Mutating a minibinder against a bacterial transporter

Target, a bacterial transporter or one domain of it: MTDPLHGVTLQTIVERLADEYGWEGLAQRVPVRCFQYDPSVQSSLKFLRKTPWARARVEALYVDLVTR

Starting binder, 88 residues: SNLFEFYKNLSPLQQAAFNKNMERLKKSGDSESEIKAILSRAVEKASKIPGMAPVVLLVFLKSKSAKDFEKEFNKLVKSAEKEIAAAQ

The predicted pose of the binder on its target:
């Protein structure tokens, strides 16, 4: 298994992306509702857990960050 | 080809991970031609959905087999279509 996400929680992913890019930068890179309107870690987790495509885009951005 | 261009646009680290995963799937029993065919179809579908191209690599690196990749990627295509429709 070559999974770069092994052992990484969704919460950790969102926290690292928000820290790296800020909420505005994150919304520019992944333009989904949870980053565009009143973003927070908890509201983002709620949205992403029920929205598989959005979660996948966020996870892909994290993989880009750690494999750059 | 679309798959070749997709690969060329990956970073060196991403290309290394892609290559390592290609070899892992081949050792587990998938043919290279089947893997490339399924990836080509995924890249083509991703080209029509904003932001989906990086998701191809993500799902590929997580996949247990060529069939698992295609199943999981197609689920995400359906999810993307649903979310795009809801936004309109």
């Amino acid at each position: 298994m070559t999974d770069p996400l092994h052992g990484v929680t969704l919460q950790t992913i969102v926290e690292r992306l928000a820290d790296e890019y800020g909420w505005e930068g994150l919304a520019q890179r992944v333009p989904v509702r949870c980053f565009q309107y009143d973003p927070s870690v908890q509201s983002s987790l709620k949205f992403l857990r029920k929205t598989p495509w959005a979660r996948a885009r966020v996870e892909a951005l994290y993989v880009d960050l750690v494999t750059r | 080809s679309n798959l070749f261009e997709f690969y060329k646009n990956l970073s060196p680290l991403q290309q290394a991970a892609f290559n390592k995963n290609m070899e892992r799937l081949k050792k587990s029993g998938d043919s290279e031609s089947e893997i490339k065919a399924i990836l080509s179809r995924a890249v083509e579908k991703a080209s029509k959905i904003p932001g989906m191209a990086p998701v191809v690599l993500l799902v590929f690196l997580k996949s247990k087999s060529a069939k698992d990749f295609e199943k999981e990627f197609n689920k995400l295509v359906k999810s993307a279509e649903k979310e795009i429709a809801a936004a309109q």

The site comprised a helical stretch of the target, from P52 to T67, and neighbouring loop residues, including T2 to L5. Binder helix 4 lay across its middle, helix 5 covered the target's P52 and W53, and helix 2 reached the target's T2, D64 and T67. All structures and binding effects described here were computed, not measured. Mutations refer to the binder, and each mutant was made from, and compared with, the best design so far.

1. L13Y/L61F was predicted to bind worse. In helix 2, Y13 touched the target's T67 as leucine had. In helix 4, F61 stayed against the target's P4, but its backbone hydrogen bond to T2 disappeared. The bulkier rings found no new partners, and neither could be blamed individually.

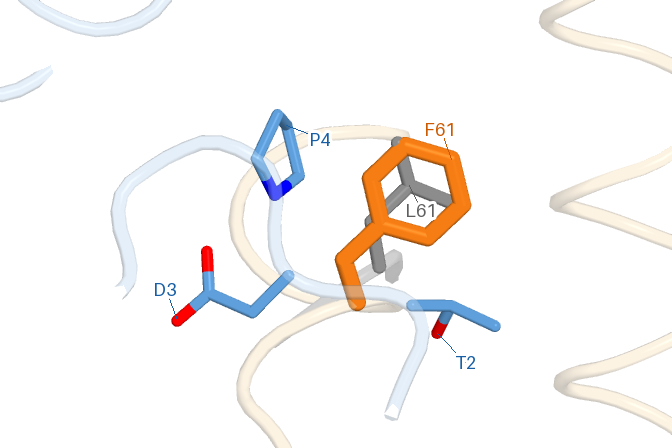
L61F near target T2, D3 and P4, with the old side chain gray, the new one orange and target residues blue. Only one of the repeated predictions is pictured each time, with dashes for its possible hydrogen bonds; the text goes by what most predictions agree on, which may be fewer bonds.

2. For Q14L/P50A, the predicted effect was negative. Q14 in helix 2 had hydrogen-bonded to the target's D64 and T67, which a leucine side chain cannot do, and L14 leaned on V63 instead. Loop position 50 remained marginal. Binder S11, N21 and L61 also lost their hydrogen bonds, suggesting that added nonpolar contact did not make up for the polar losses.

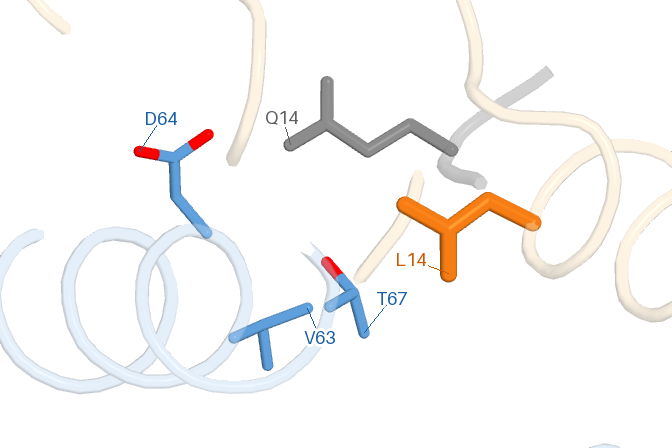
Q14L with target V63, D64 and T67.

3. L76T/E83S, both in helix 5, was predicted to weaken binding. L76 had rested against the target's P52 and A56, whereas threonine only grazed W53 and A56. S83 gave up glutamate's contacts with target T51 and W53. The shorter side chains probably left this largely nonpolar patch poorly covered.

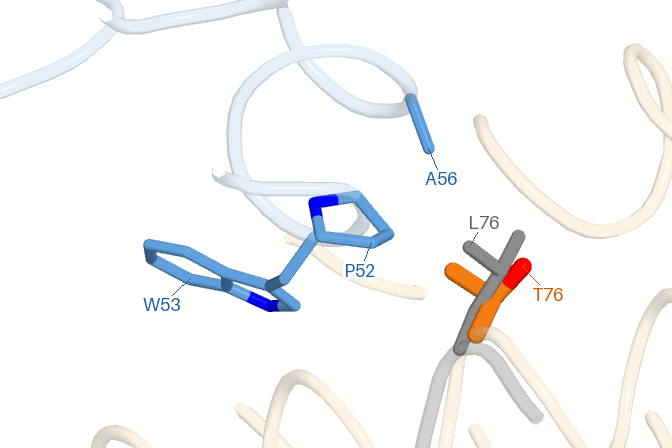
L76T with target P52, W53 and A56.

4. M52R/A80R was predicted to be very harmful. The original residues, in helices 4 and 5, had both lain against the target's W53, and the mutant could not be placed reliably. Long, charged side chains may have crowded the tryptophan or been repelled by the target's nearby R57.

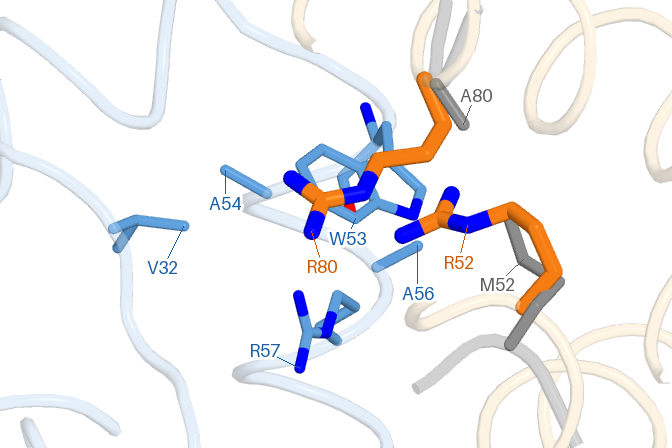
A80R and M52R laid onto the earlier design's pose, with target V32, W53, A54, A56 and R57.

5. With L61M/S79A, the modelled interface deteriorated. M61 only brushed the target's M1 and P4 and lost the backbone bond to T2. In helix 5, A79 still touched target W53 but lacked the hydroxyl to bond with its backbone. Binder K20 and N21 also let go of T2, and new contacts from binder S11 and P50 apparently did not compensate.

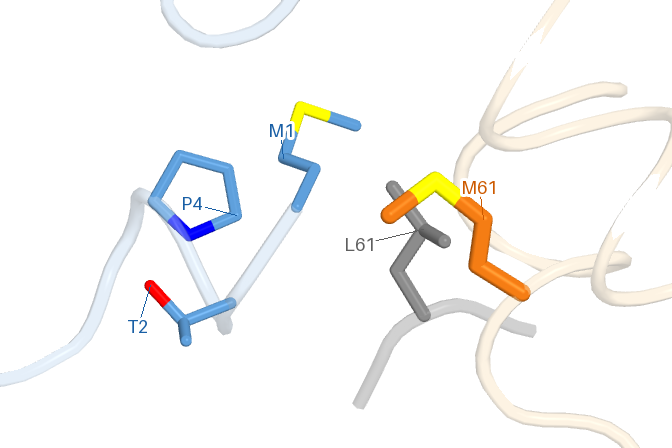
L61M with target M1, T2 and P4.

6. V55F was predicted to bind much worse. This helix 4 valine had sat against the target's A56 and R57. Phenylalanine also reached W53 and A60, but the binder shifted, losing its S11 and L13 contacts with target T67 and its Q14 bond to D64. The ring was probably too large for the middle of the interface.

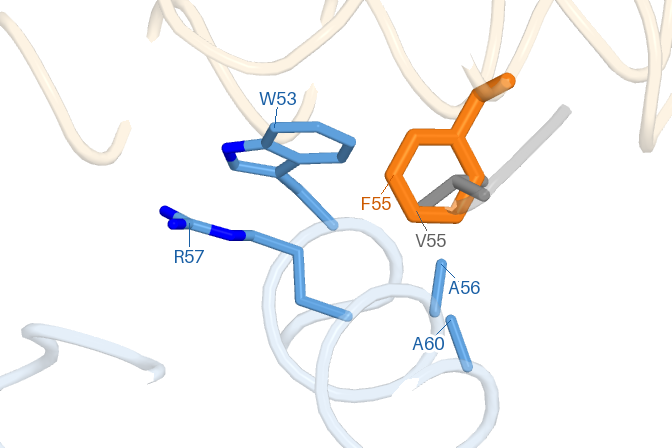
V55F with target W53, A56, R57 and A60.

7. Q14F/E83S had a strongly negative predicted effect. F14 traded glutamine's hydrogen bonds for contact with the target's M1, V63 and T67, while S83 this time hydrogen-bonded to W53. Binder S11 lost its bond to T67, and K20 and N21 came away from T2. As with leucine, a purely nonpolar residue at position 14 coincided with wider polar losses.

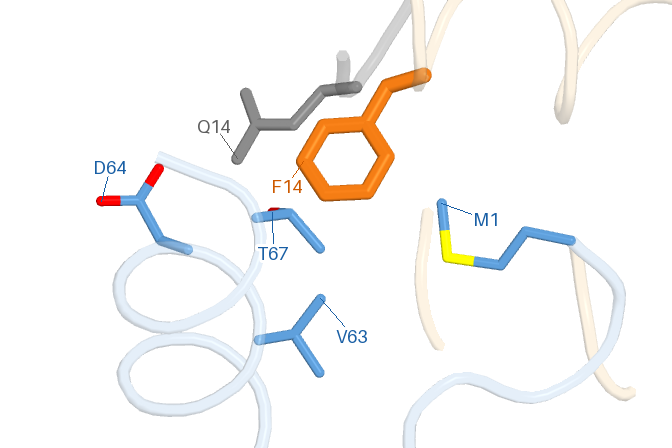
Q14F with target M1, V63, D64 and T67.

8. L76M was predicted to weaken binding greatly. Methionine kept the contact with target P52 but not A56, and binder L61 lost its backbone bond to T2. Branched leucine may fit this spot better than a flexible chain, although these contact changes hardly explained so large an effect.

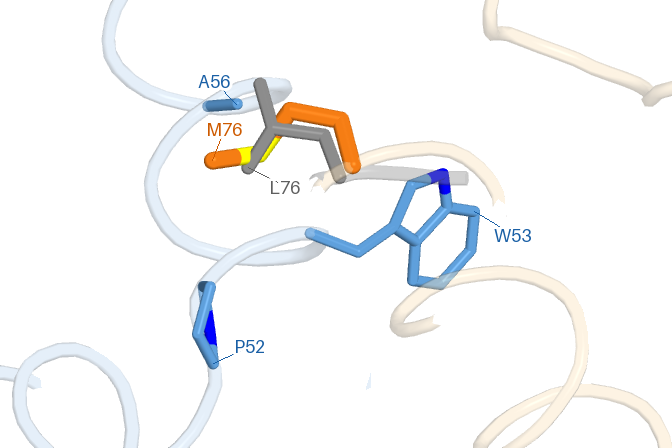
L76M with target P52, W53 and A56.

9. K62R was predicted to strengthen binding. Lysine in helix 4 had formed a salt bridge with the target's E59. Arginine kept it, added a bridge to D3 and lay against D3 and L5. Its broad, positively charged guanidinium group probably suited this acidic corner. The mutant became the best design so far.

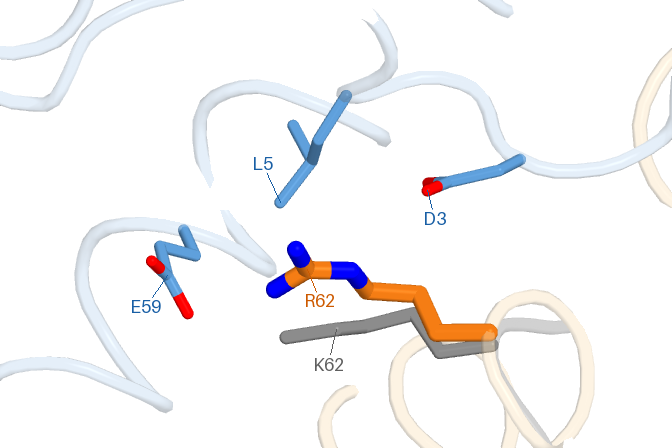
K62R with target D3, L5 and E59.

10. For L10M/A17L, the predicted effect was positive. Loop position 10 had no lasting contact with the target before or after. In helix 2, L17 came just within reach of the target's T2 and T67, which alanine had not. Such faint contacts did little to explain the gain, and both mutations were carried forward.

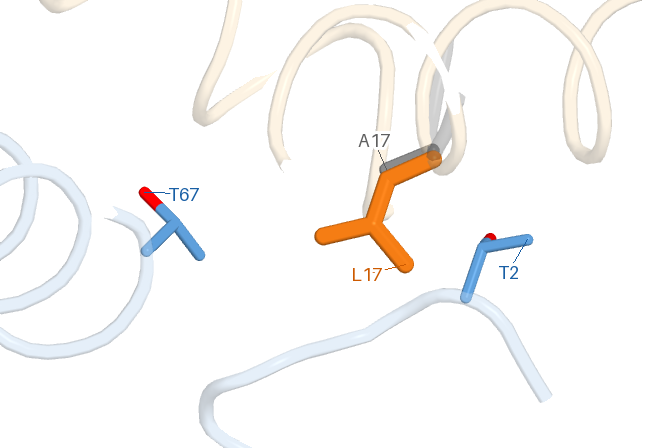
A17L with target T2 and T67.

11. K20A/E83D was predicted to be harmless, but no better. A20 in helix 2 kept only a trace of lysine's contact with target T2. The shorter D83 left target T51 and hydrogen-bonded to W53, while binder M52 lost its contact with W53 and S79 its bond to that residue's backbone. Gains and losses may have cancelled, and neither mutation was kept.

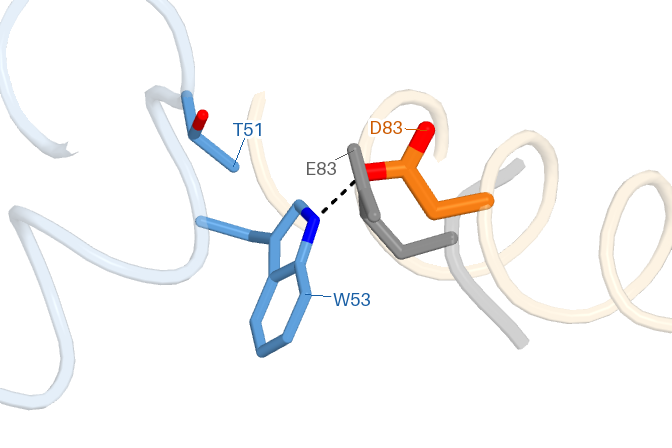
E83D with target T51 and W53.

12. K8S left predicted binding essentially unchanged. Neither lysine nor serine at this helix 1 position engaged the target, which probably explained why the charge mattered so little. K8 was retained.

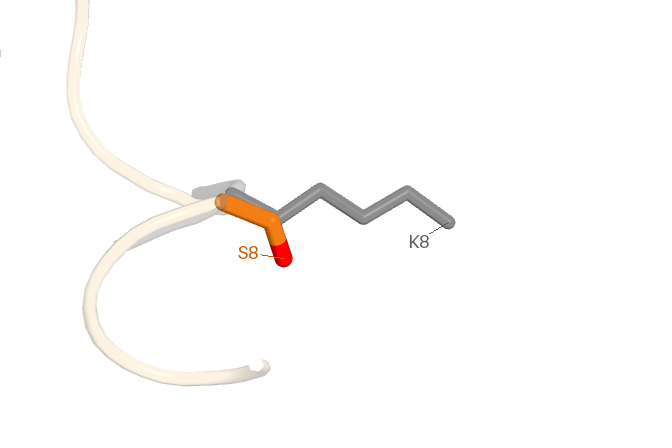
K8S, with no target residue close enough to be drawn.

13. Q14Y/I49M/G51K/M52A had a neutral predicted effect. Y14 lay against the target's V63 and hydrogen-bonded to the backbone of D64, a polar link that leucine and phenylalanine had lacked. In the loop before helix 4, M49 settled against target W53 and K51 skimmed R29 and R57. Binder A52 still reached W53, while S11 lost its bond to T67. None of the mutations was adopted.

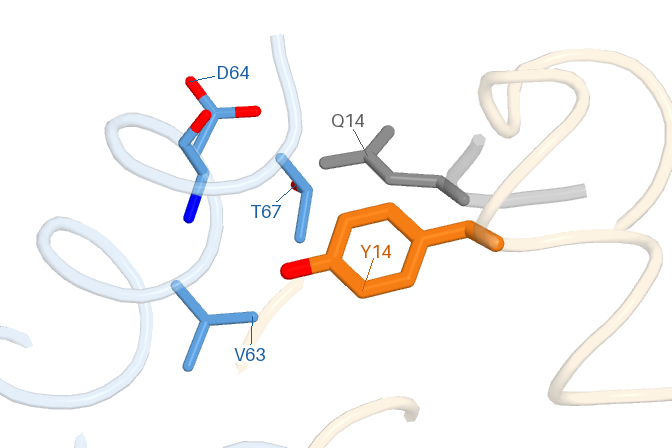
Q14Y with target V63, D64 and T67.

14. With L58V, the modelled interface neither improved nor deteriorated. The smaller helix 4 residue kept the target's E59 and A60, released L5 and A56, and gained V63. Binder L17 moved against target T2, while R62 lost D3 and L5, suggesting that the bridge to D3 was replaceable. Leucine stayed in the best design so far.

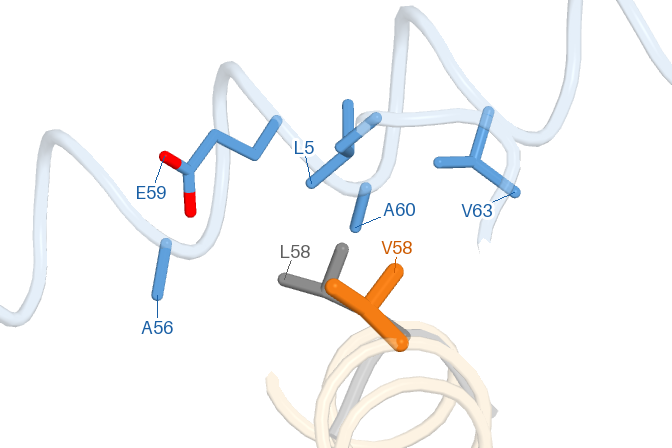
L58V with target L5, A56, E59, A60 and V63.

15. R62N was predicted to be harmful. Short, uncharged asparagine scarcely reached the target's D3 and lost the salt bridges to D3 and E59, along with the contact with L5. Reach, charge or both probably mattered here.

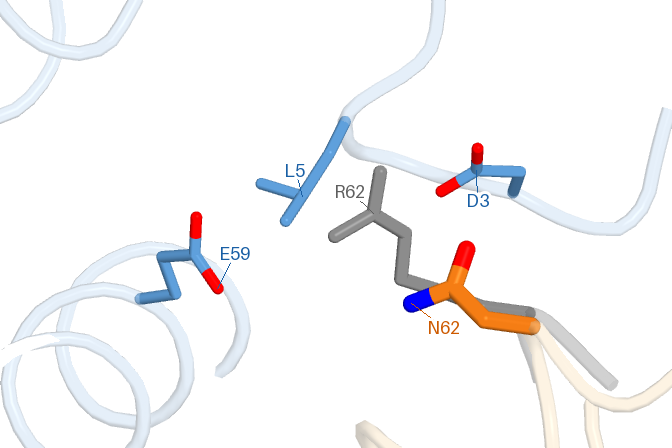
R62N with target D3, L5 and E59.

16. M52F/A53I/L58V/E83D was predicted to bind better. In helix 4, F52 lay against the target's R57 as well as W53, plausible partners for an aromatic ring, while I53 stayed clear of the target. V58 again met target E59, A60 and V63, and D83 hydrogen-bonded to W53. The backbone of binder P50 gained a bond to R57, although N21 and L61 lost theirs to T2. L58V and E83D had appeared in neutral mutants, but no single mutation could be credited. All four were carried forward.

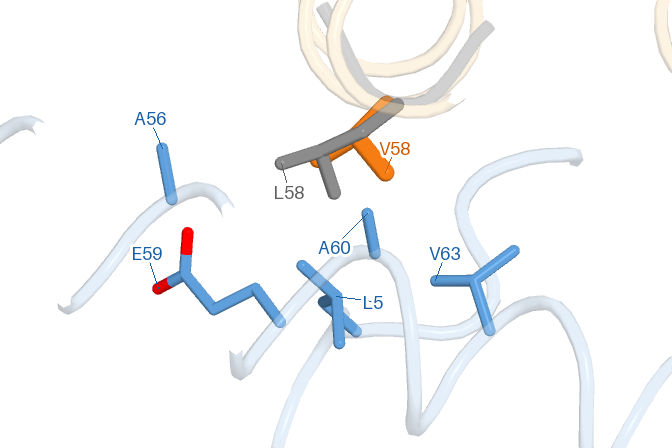
L58V with target L5, A56, E59, A60 and V63.

17. With R62Y/S79Y, the modelled interface deteriorated. Y62 hydrogen-bonded to the target's D3 and the backbone of L5 but gave up the salt bridge with E59. Y79 touched target P52 and lost serine's hold on W53. Either the missing charge or the added bulk beside the tryptophan could have been responsible.

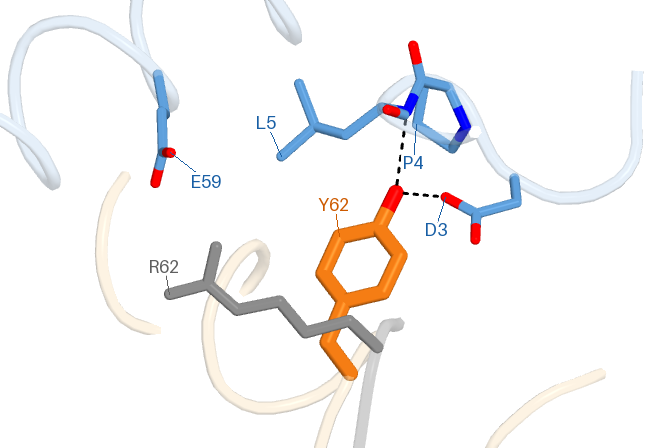
R62Y with target D3, P4, L5 and E59.

18. S11F/K20H/R24I/R62M was predicted to bind about equally well. Loop residue F11 exchanged serine's bond to the target's T67 backbone for contact with D64 and R68. In helix 2, H20 still met target T2 and I24 remained peripheral. M62 lost the E59 salt bridge, while binder N21 and L61 regained their bonds to T2, perhaps offsetting that loss. The mutant was not kept.

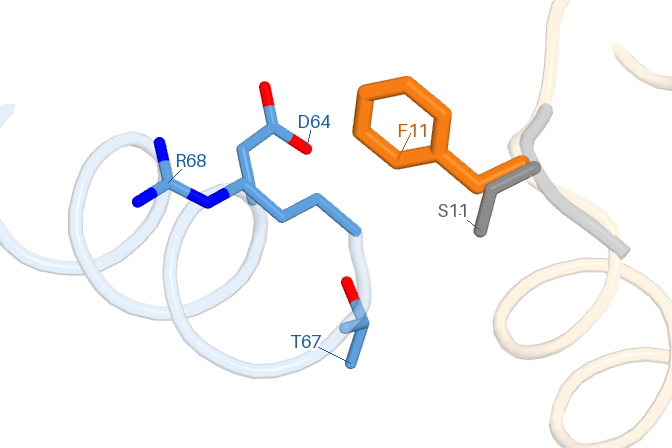
S11F with target D64, T67 and R68.

19. V55W/S79I was predicted to be severely harmful. Valine had fitted against the target's A56 and R57, and serine had bonded to the backbone of W53, but the mutant had no dependable placement. Crowding by tryptophan would agree with the V55F result, though isoleucine may have contributed.

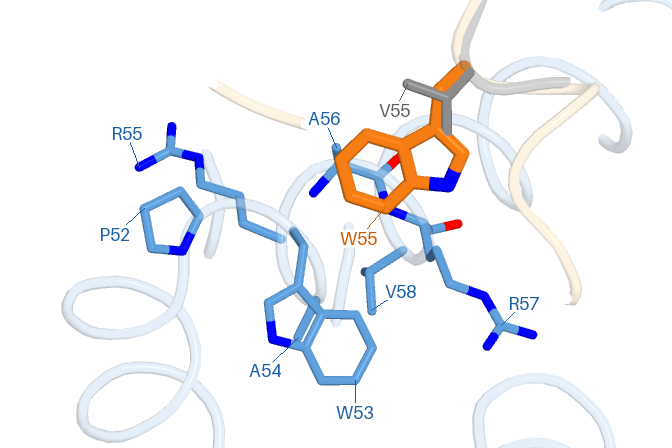
V55W laid onto the earlier design's pose, with target P52 through V58.

The best design overall was mutant 16, carrying L10M/A17L/M52F/A53I/L58V/K62R/E83D. It had a confidently modelled interface and was predicted to bind far better than the starting design.

Final binder: SNLFEFYKNMSPLQQALFNKNMERLKKSGDSESEIKAILSRAVEKASKIPGFIPVVLVVFLRSKSAKDFEKEFNKLVKSAEKDIAAAQ

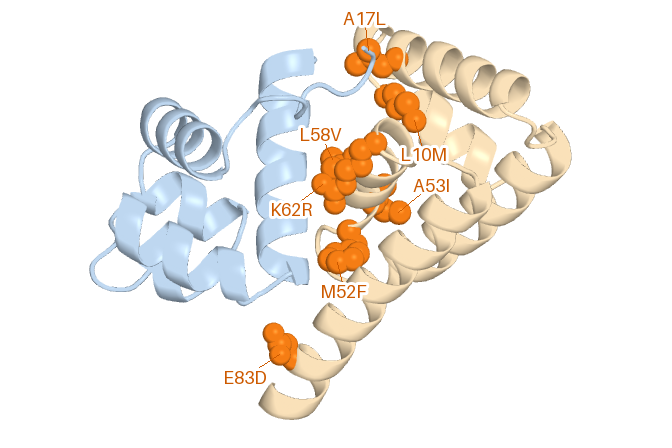
The final complex, with the target pale blue, the binder pale orange and side chains that differ from the start as orange spheres.

For this target, the predictions favored a close, largely nonpolar fit around its P52, W53, A56 and A60. The clearest preferences were for compact valine at binder position 55 and leucine at 76, while either leucine or valine served at 58. The target's W53 was best surrounded by binder F52, small S79 and A80, and hydrogen-bonding D83, although these were tested only in combined mutations.

Toward the edges, the predictions favored arginine at binder position 62, facing the target's acidic E59 and D3, and a hydrogen-bonding side chain such as glutamine at 14, facing D64 and T67. Binder L13, L17 and L61 completed the cover over target T67, T2 and P4. The hydrogen bonds to T2 proved dispensable in the final model.

The changes to avoid, by these predictions, were large rings at binder position 55, methionine at 76, asparagine at 62 and paired arginines at 52 and 80. Purely nonpolar residues at 14 and replacements for S79 were also suspect, appearing only in combinations predicted to bind worse.